User: What surface does this antibody Fv cover on its target, a winged helix-turn-helix domain-containing protein from the TACK group?

Target: MPRFPSWYIIYQILKGENRVMTEQEIYEKARAIDPMISISDVEKALMKLELNGKIRVYEGSKKGILNVELAEGTSFLTPDEE

Starting Fv: VH: EVQLQQSGPVLVKPGASVKISCKASGYGSRLRQVHWVRQSNGKSLEWIGRIFAVDGETSYKHNFKDKASLTVDKSSSTAYMELHSLTSEDSAVYYCARIQRDYWGQGTTLTVSS VL: QAVVTQESALTTSPGETVTLTCRSSTGAVTTSNNVNWVQEKPDHLFTGLIAGTSYRVPGVPARFSGSLIGDKAALTITGAQTEDEAIYFCALLISDLWVFGGGTKLTVL

In silico complex, binder last:
């Protein structure tokens, strides 16, 4: 049976939680869904999601701790009329 | 806070190869993905490619696939770009960047002279 | 091959609002294009302004904002300052490749 891609699992976690999460929190929740997920899988998934504009990733005050949240992405555009 | 320090300017002859380095330093300096871009003498920016630090996966713009080779050394937080079979048309300023975080290196000037 | 098009030059005055646009030859610009805006100042000084279509990079003045307007990406400078005179590039992710526009030279007089 094919497994879901790690990026999909992580994106569903972020959508369900809808808050700022740390990389470690995401990893823990992702492993509860798929125990085969590694921290490296999470790292790559976050890079793919960030690259595609789905999330924002930034580093906190502690070295190496990543904060993750859904992108404030909207396809809503200001009308061109005025 | 995060700084990308590139290696110094390079002058080489046609046909040579060169390796440009890009070292991340400062708070939060872990490499995650690194992009390489060039600007030729008054021209627009050209994206060359990127590398994921976690597994070394690369992606290149089609015309750079045989020109550039990207690598990363996670332990030193340093990314590298090797440029092959250089011609005078490769003379440019080359930048490393973390596009998603918008940190740019200071640039490396490459001059290929006949 | 995808082409990203920007205005070649725009002129504004201090305190005015100016909008720079960024168009893709492949279709409407969406959030999946992960639009980035970068400022180039003299001596090849590149500074990121906007990532992910609308996220202002930390430290960037609040007068800079990114959005989608119609089929284009837009960088809006609300209350332009003389120090905003620069060249502005957009970059779009298209088919897993980044494509830069030709840049817009903004003059503030």
């Amino acid at each position: 049976m094919p497994r879901f891609p790690s990026w999909y699992i992580i994106y569903q976690i972020l959508k369900g939680e809808n808050r700022v999460m740390t990389e470690q929190e995401i990893y823990e929740k992702a492993r509860a869904i798929d125990p085969m997920i590694s921290i490296s899988d999470v790292e790559k998934a976050l890079m793919k999601l960030e690259l595609n504009g789905k999330i924002r990733v930034y580093e906190g005050s502690k070295k190496g701790i990543l904060n993750v949240e859904l992108a404030e992405g909207t396809s809503f555009l200001t009308p061109d009329e005025e | 806070e995060v700084q990308l320090q590139q290696s110094g300017p390079v002058l080489v002859k046609p046909g040579a190869s060169v390796k440009i380095s890009c070292k991340a330093s400062g708070y939060g300096s872990r490499l995650r993905q690194v992009h390489w871009v060039r600007q030729s003498n008054g021209k627009s920016l050209e994206w060359i490619g990127r590398i994921f630090a976690v597994d070394g996966e690369t992606s290149y713009k089609h015309n750079f696939k045989d020109k550039a080779s990207l690598t990363v050394d996670k332990s030193s937080s340093t990314a590298y770009m090797e440029l092959h079979s250089l011609t005078s048309e490769d003379s440019a300023v080359y930048y490393c960047a973390r596009i998603q975080r918008d940190y740019w290196g200071q640039g490396t000037t490459l001059t290929v002279s006949s | 091959q995808a082409v990203v098009t920007q205005e070649s030059a725009l002129t504004t005055s201090p305190g005015e609002t100016v909008t720079l646009t960024c168009r893709s030859s492949t279709g409407a610009v969406t959030t999946s294009n992960n639009v980035n805006w970068v400022q180039e100042k003299p001596d090849h000084l590149f500074t990121g302004l906007i990532a992910g279509t609308s996220y202002r990079v930390p430290g960037v003045p609040a007068r800079f904002s990114g959005s989608l307007i119609g089929d284009k990406a837009a960088l809006t400078i609300t209350g332009a300052q003389t120090e905003d005179e620069a060249i502005y590039f957009c970059a779009l992710l298209i088919s897993d490749l980044w494509v830069f526009g030709g840049g817009t030279k903004l003059t503030v007089l």

Advisor: It covers a target helix bearing K44, M47, E50 and L51, plus the nearby strand and loop from R56 to K63. Hydrophobic M47 and L51 sit among charged neighbors. All structures and outcomes here are computed, not measured, with binding changes reflecting how a model rates each predicted interface.

Binder residues are marked HC (heavy chain) or LC (light chain), and unmarked ones are the target's. Numbering is sequential along each chain.

User: What does LC Y55N do in CDR-L2?

Advisor: It outperforms the starting design in silico. The tyrosine lies against target R56, A71 and E72, whereas the smaller asparagine meets F76 and L77 in a shifted pose. HC S29 and HC R30 gain backbone hydrogen bonds to E59, while HC R101 loses its salt bridge to E50, so the benefit may come from the overall repositioning. This candidate becomes the template, the best design so far, on which mutations are made and judged.

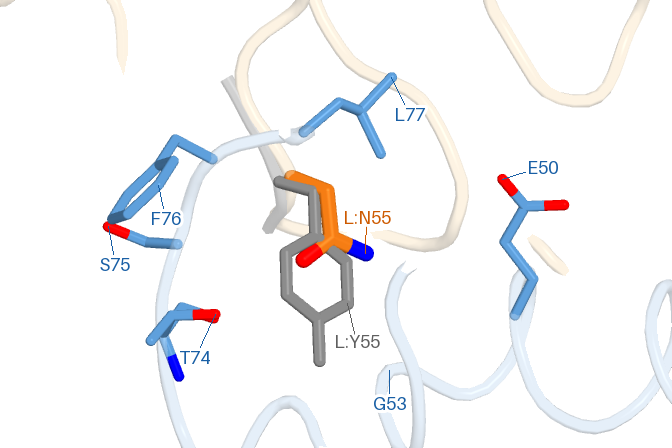
LC Y55N near target F76 and L77, with the old side chain gray, the new one orange and target residues blue. In every panel, a dashed line is a polar contact in that particular model; some don't hold up in repeat predictions, and the text doesn't count them.

User: And HC R30K in CDR-H1?

Advisor: It is predicted to diminish binding sharply. The arginine forms salt bridges with target E23 and E43, hydrogen-bonds to the G64 backbone and rests on L66. With lysine, the model cannot place the binder reliably. The charge is unchanged, which suggests that arginine's broad guanidinium group matters.

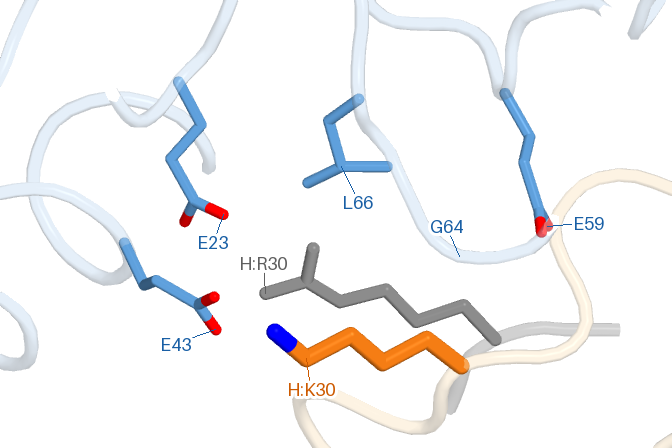
HC R30K overlaid on the earlier pose, with target E23, E43, G64 and L66.

User: How does HC R101L in CDR-H3 fare?

Advisor: Predicted binding is about the same, so the template stays. The arginine pairs with target D80 and hydrogen-bonds to the V57 and T78 backbones. Leucine has no lasting partner, but the pose shifts and HC I99 reaches M47, perhaps offsetting the loss.

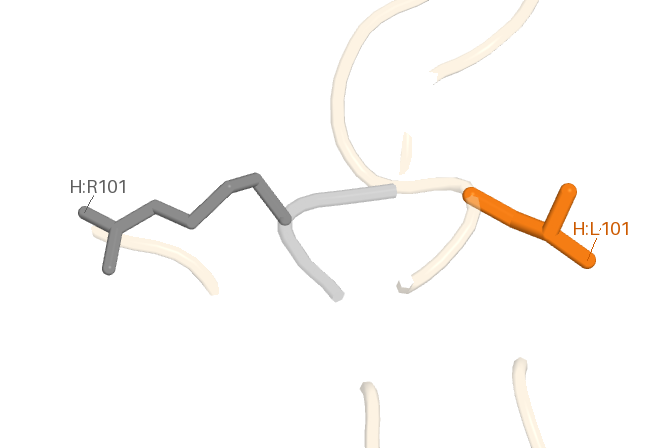
HC R101L, with the old binder overlaid on the new pose and no target residue close enough to draw.

User: What about HC G28D?

Advisor: This candidate underperforms in silico. The glycine's backbone hydrogen-bonds to target E59, and the aspartate version has no dependable pose. A carboxylate so near E59 may be repelled, or a side chain may simply not fit.

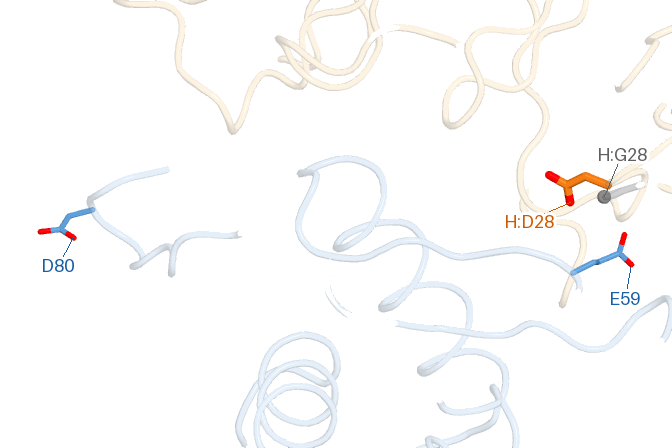
HC G28D with target E59 and D80.

User: Suppose HC R30K comes with HC F52L?

Advisor: The pair is predicted to destabilize the complex greatly. In the template, HC R30 bridges target E23 and E43, and HC F52 in CDR-H2 covers K44 and M47. The candidate's placement is uncertain. Since the lysine does comparable harm alone, the leucine's effect is unknown.

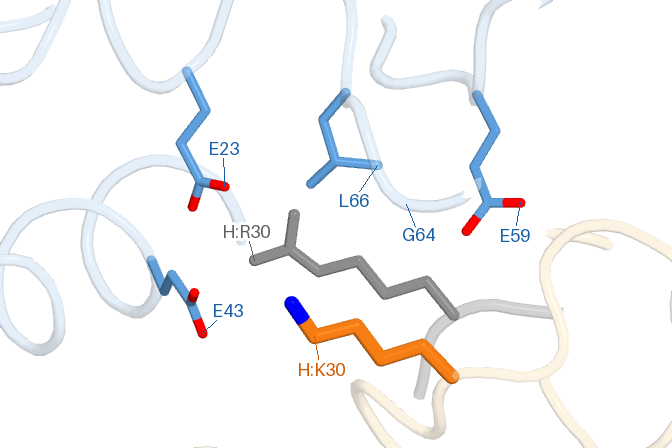
HC R30K with target E23, E43, E59, G64 and L66.

User: And HC Q33L together with HC R101L?

Advisor: They are predicted to boost binding, and both enter the template. HC Q33 touches target M47, while its leucine replacement meets L51. HC L101 again gives up the arginine's polar contacts. The pose moves, bringing HC V54 onto M47 and HC I99 onto M47 and E50. HC R101L alone is neutral, so HC Q33L seems to make the difference, possibly by matching the hydrophobic patch, though it may need its partner.

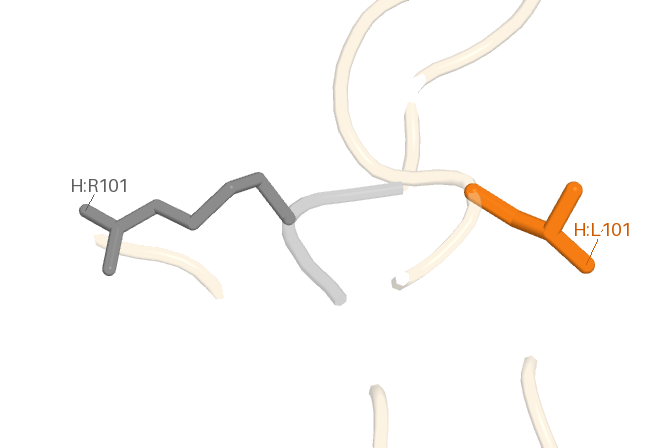
HC R101L, with the old binder laid onto the new pose and no target residue within drawing range.

User: What happens with HC V54Y and LC N34W?

Advisor: By the model, this candidate is far less likely to bind. HC V54 fits against target S40, E43 and M47, and LC N34 hydrogen-bonds to the L51 backbone. No trustworthy pose emerges with the aromatics. Either could crowd the helix, but their effects cannot be separated.

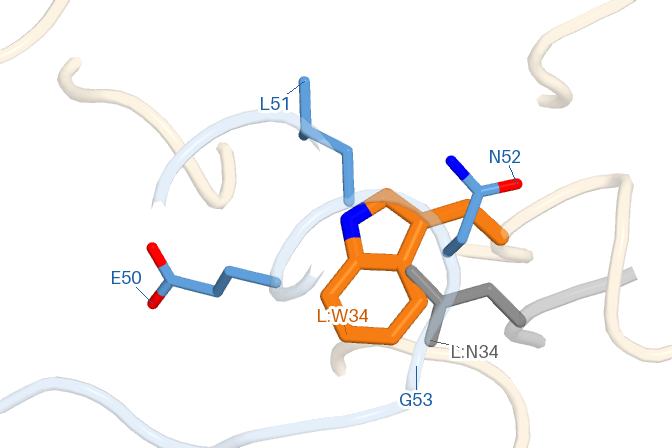
LC N34W with target E50, L51, N52 and G53.

User: How about HC G28Y with HC D55W?

Advisor: They underperform badly in silico. HC G28 supplies a backbone hydrogen bond to target E59, and HC D55 a salt bridge to K44. The model finds no convincing arrangement for the candidate. Added bulk at either site, or the missing negative charge, could be responsible.

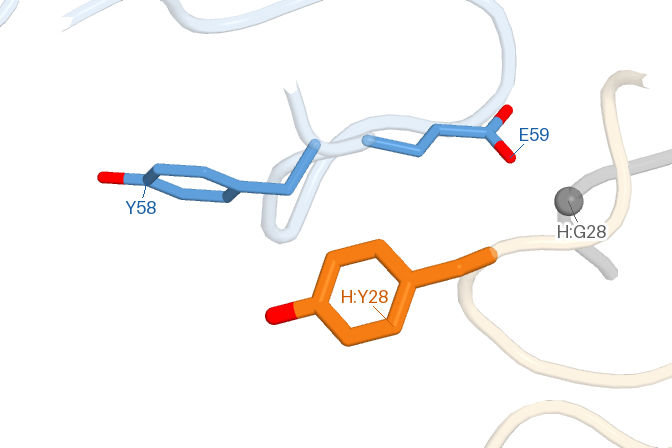
HC G28Y with target Y58 and E59.

User: What does HC F52M change?

Advisor: It performs about level with the template in silico and is not adopted here. Phenylalanine contacts target K44, M47 and K48. Methionine keeps K44 and M47, and HC L33 gains contact with M47, which looks like an even trade in packing.

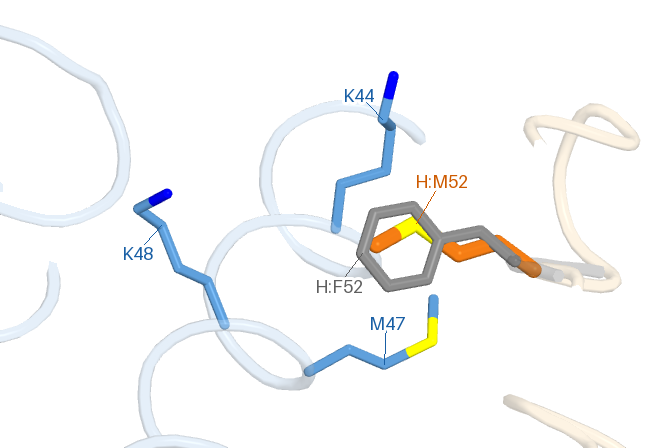
HC F52M with target K44, M47 and K48.

User: And LC L93T in CDR-L3?

Advisor: It is predicted to stabilize the complex and joins the template. Leucine sits against target N52, while threonine only grazes L51. HC V54 also loses its packing with M47, and LC N34 with N52. A smaller, more polar residue may suit this edge, but the contacts do not explain the gain.

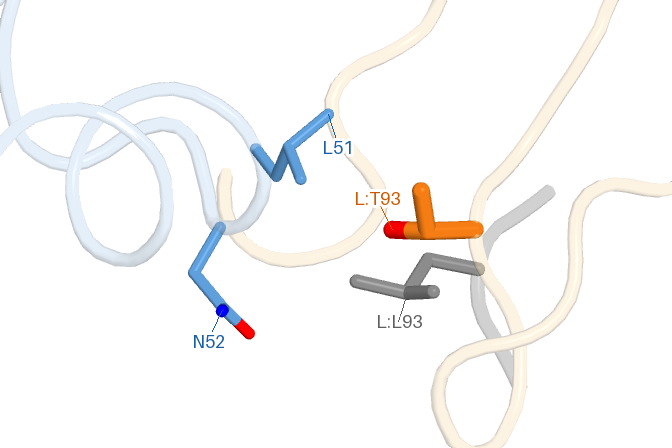
LC L93T with target L51 and N52.

User: What comes of HC I99L?

Advisor: It is predicted to diminish binding severely. Isoleucine nestles against target M47, E50 and L51, but leucine merely brushes E50. HC Q100 also trades its packing against E50 for a hydrogen bond to that residue's backbone. Leucine and isoleucine are the same size, so the position of the branch probably governs the fit.

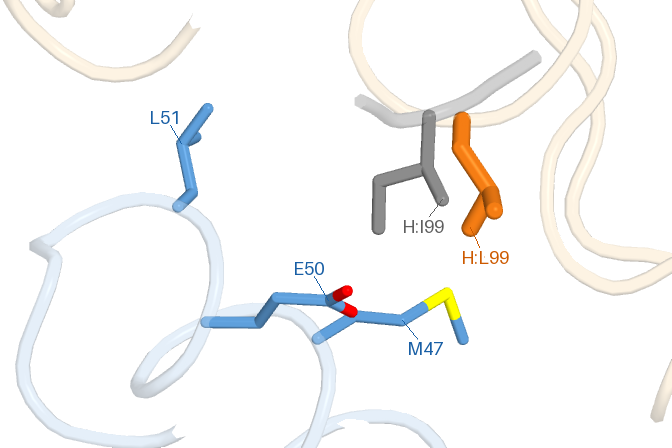
HC I99L with target M47, E50 and L51.

User: What about HC R32H plus LC S32R?

Advisor: The model makes this pair much less likely to bind. HC R32 lies along target M47, V57 and L66 and forms a salt bridge with E50, while LC S32 only skims N52 and K54. The candidate has no reliable pose. Histidine, shorter and mostly neutral, probably cannot replace the arginine, though a new positive charge near K54 could also hurt.

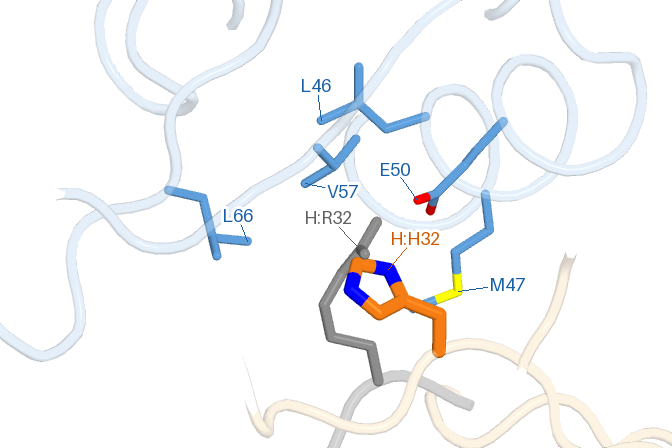
HC R32H with target M47, E50, V57 and L66.

User: And HC R32S with LC W98M?

Advisor: These mutations are predicted to destabilize the complex. Serine loses the arginine's salt bridge to target E50 and scarcely reaches M47, and methionine does not keep the tryptophan's hold on L51. Nearby, HC Y27, HC G28 and HC R30 lose polar contacts with G60, E59 and E23, respectively. CDR-H1 appears to loosen, but neither mutation can take the blame alone.

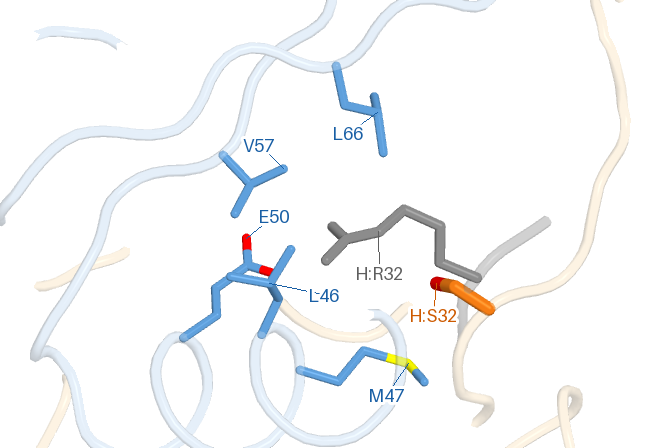
HC R32S with target M47, E50, V57 and L66.

User: How does HC D55G do?

Advisor: It underperforms by a wide margin in silico. Aspartate rests against target K44 and pairs with its charge, whereas glycine makes no consistent contact. HC Y27 gains a hydrogen bond to the E59 backbone and LC N34 gains packing with N52, but these apparently cannot replace the salt bridge.

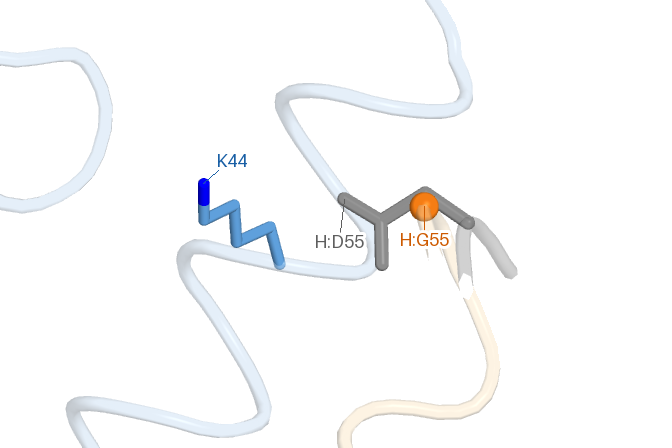
HC D55G with target K44.

User: What does HC F52M do on the current template?

Advisor: Here it is predicted to boost binding, and it is carried forward. As before, methionine keeps target K44 and M47 and lets go of K48, so the contacts do not explain the different outcome. The template differs only by LC L93T, which suggests that the value of this flexible side chain depends on the rest of the interface.

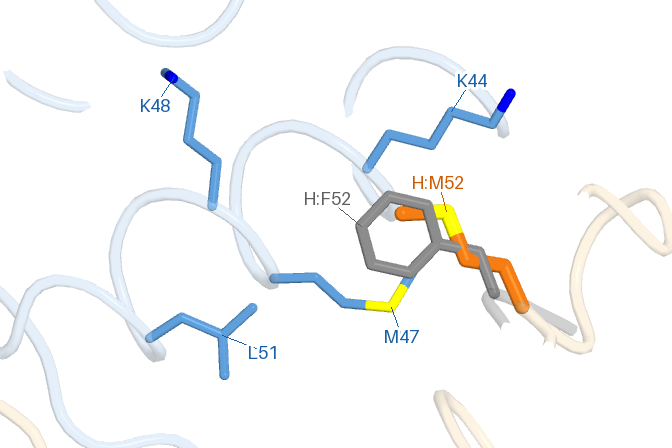
HC F52M with target K44, M47, K48 and L51.

User: And LC G52V in CDR-L2?

Advisor: It is predicted to destabilize the complex markedly. Glycine lies just within reach of target L51, N52 and G53. Valine presses against N52 and G53, but LC T31 and LC N34 lose their hydrogen bonds to N52, and LC N34 comes off L51. The added side chain seems to displace CDR-L1 from the end of the helix.

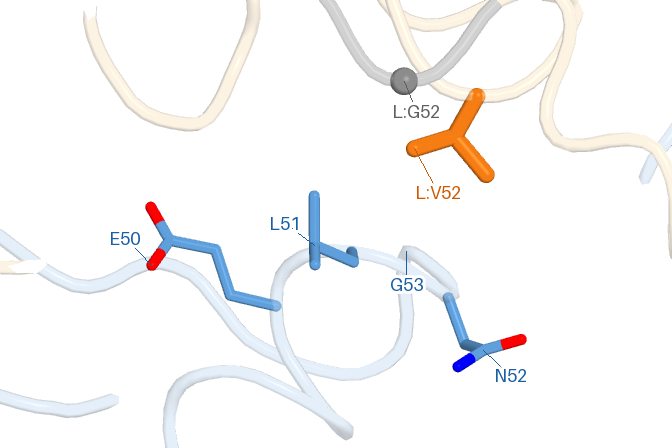
LC G52V with target E50, L51, N52 and G53.

User: What about LC G52W?

Advisor: This candidate is far less likely to bind, by the model. Unlike glycine, tryptophan lies against target E50 and R56 and hydrogen-bonds to the E50 and I55 backbones. Yet the pose shifts, the same bonds to N52 disappear, and LC N55 loses its bond to the G53 backbone. Both substitutions suggest that bulk here costs more than its new contacts return.

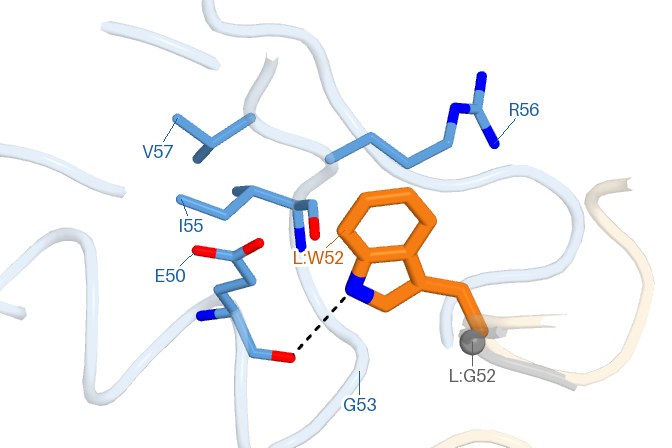
LC G52W with target E50, I55 and R56, the old binder overlaid on the new pose.

User: Which design comes out best overall?

Advisor: The one carrying HC Q33L, HC F52M, HC R101L, LC Y55N and LC L93T. It far outperforms the starting design in silico, and its interface is predicted with confidence.

Final Fv: VH: EVQLQQSGPVLVKPGASVKISCKASGYGSRLRLVHWVRQSNGKSLEWIGRIMAVDGETSYKHNFKDKASLTVDKSSSTAYMELHSLTSEDSAVYYCARIQLDYWGQGTTLTVSS VL: QAVVTQESALTTSPGETVTLTCRSSTGAVTTSNNVNWVQEKPDHLFTGLIAGTSNRVPGVPARFSGSLIGDKAALTITGAQTEDEAIYFCALTISDLWVFGGGTKLTVL

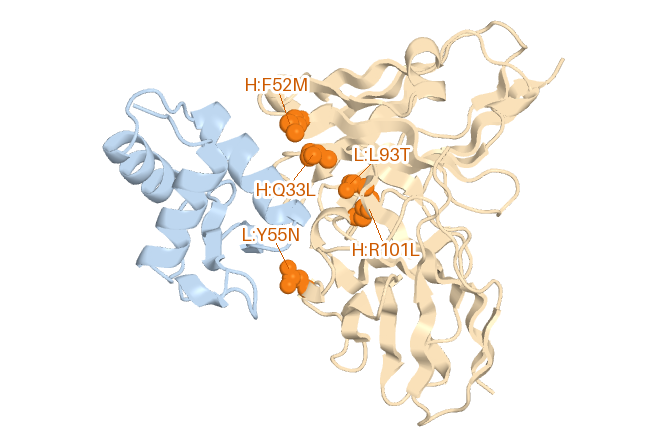
The final complex, with the target pale blue, the binder pale orange and side chains that differ from the start as orange spheres.

User: So what does this target want from a binder?

Advisor: The predictions favor closely fitted hydrophobic side chains over target M47 and L51. HC I99 contacts both, and its branched shape appears important. HC L33 and HC M52 add cover on M47, and LC W98 on L51.

Around that patch, they favor complementary charges: HC R30 for target E23 and E43, HC R32 for E50, and acidic HC D55 and HC E57 for K44. At the edges, HC Y27 holds the loop around G60, while small polar residues, LC T31, LC N34 and LC N55, hydrogen-bond to N52 or G53. Threonine is also preferred to leucine at LC 93.

The predictions argue against replacing HC G28 or LC G52, removing the charge of HC D55, or enlarging HC V54 and LC N34 together. Even conservative mutations such as HC R30K and HC I99L are disfavored, and extra contacts appear to be a poor trade when they displace existing hydrogen bonds.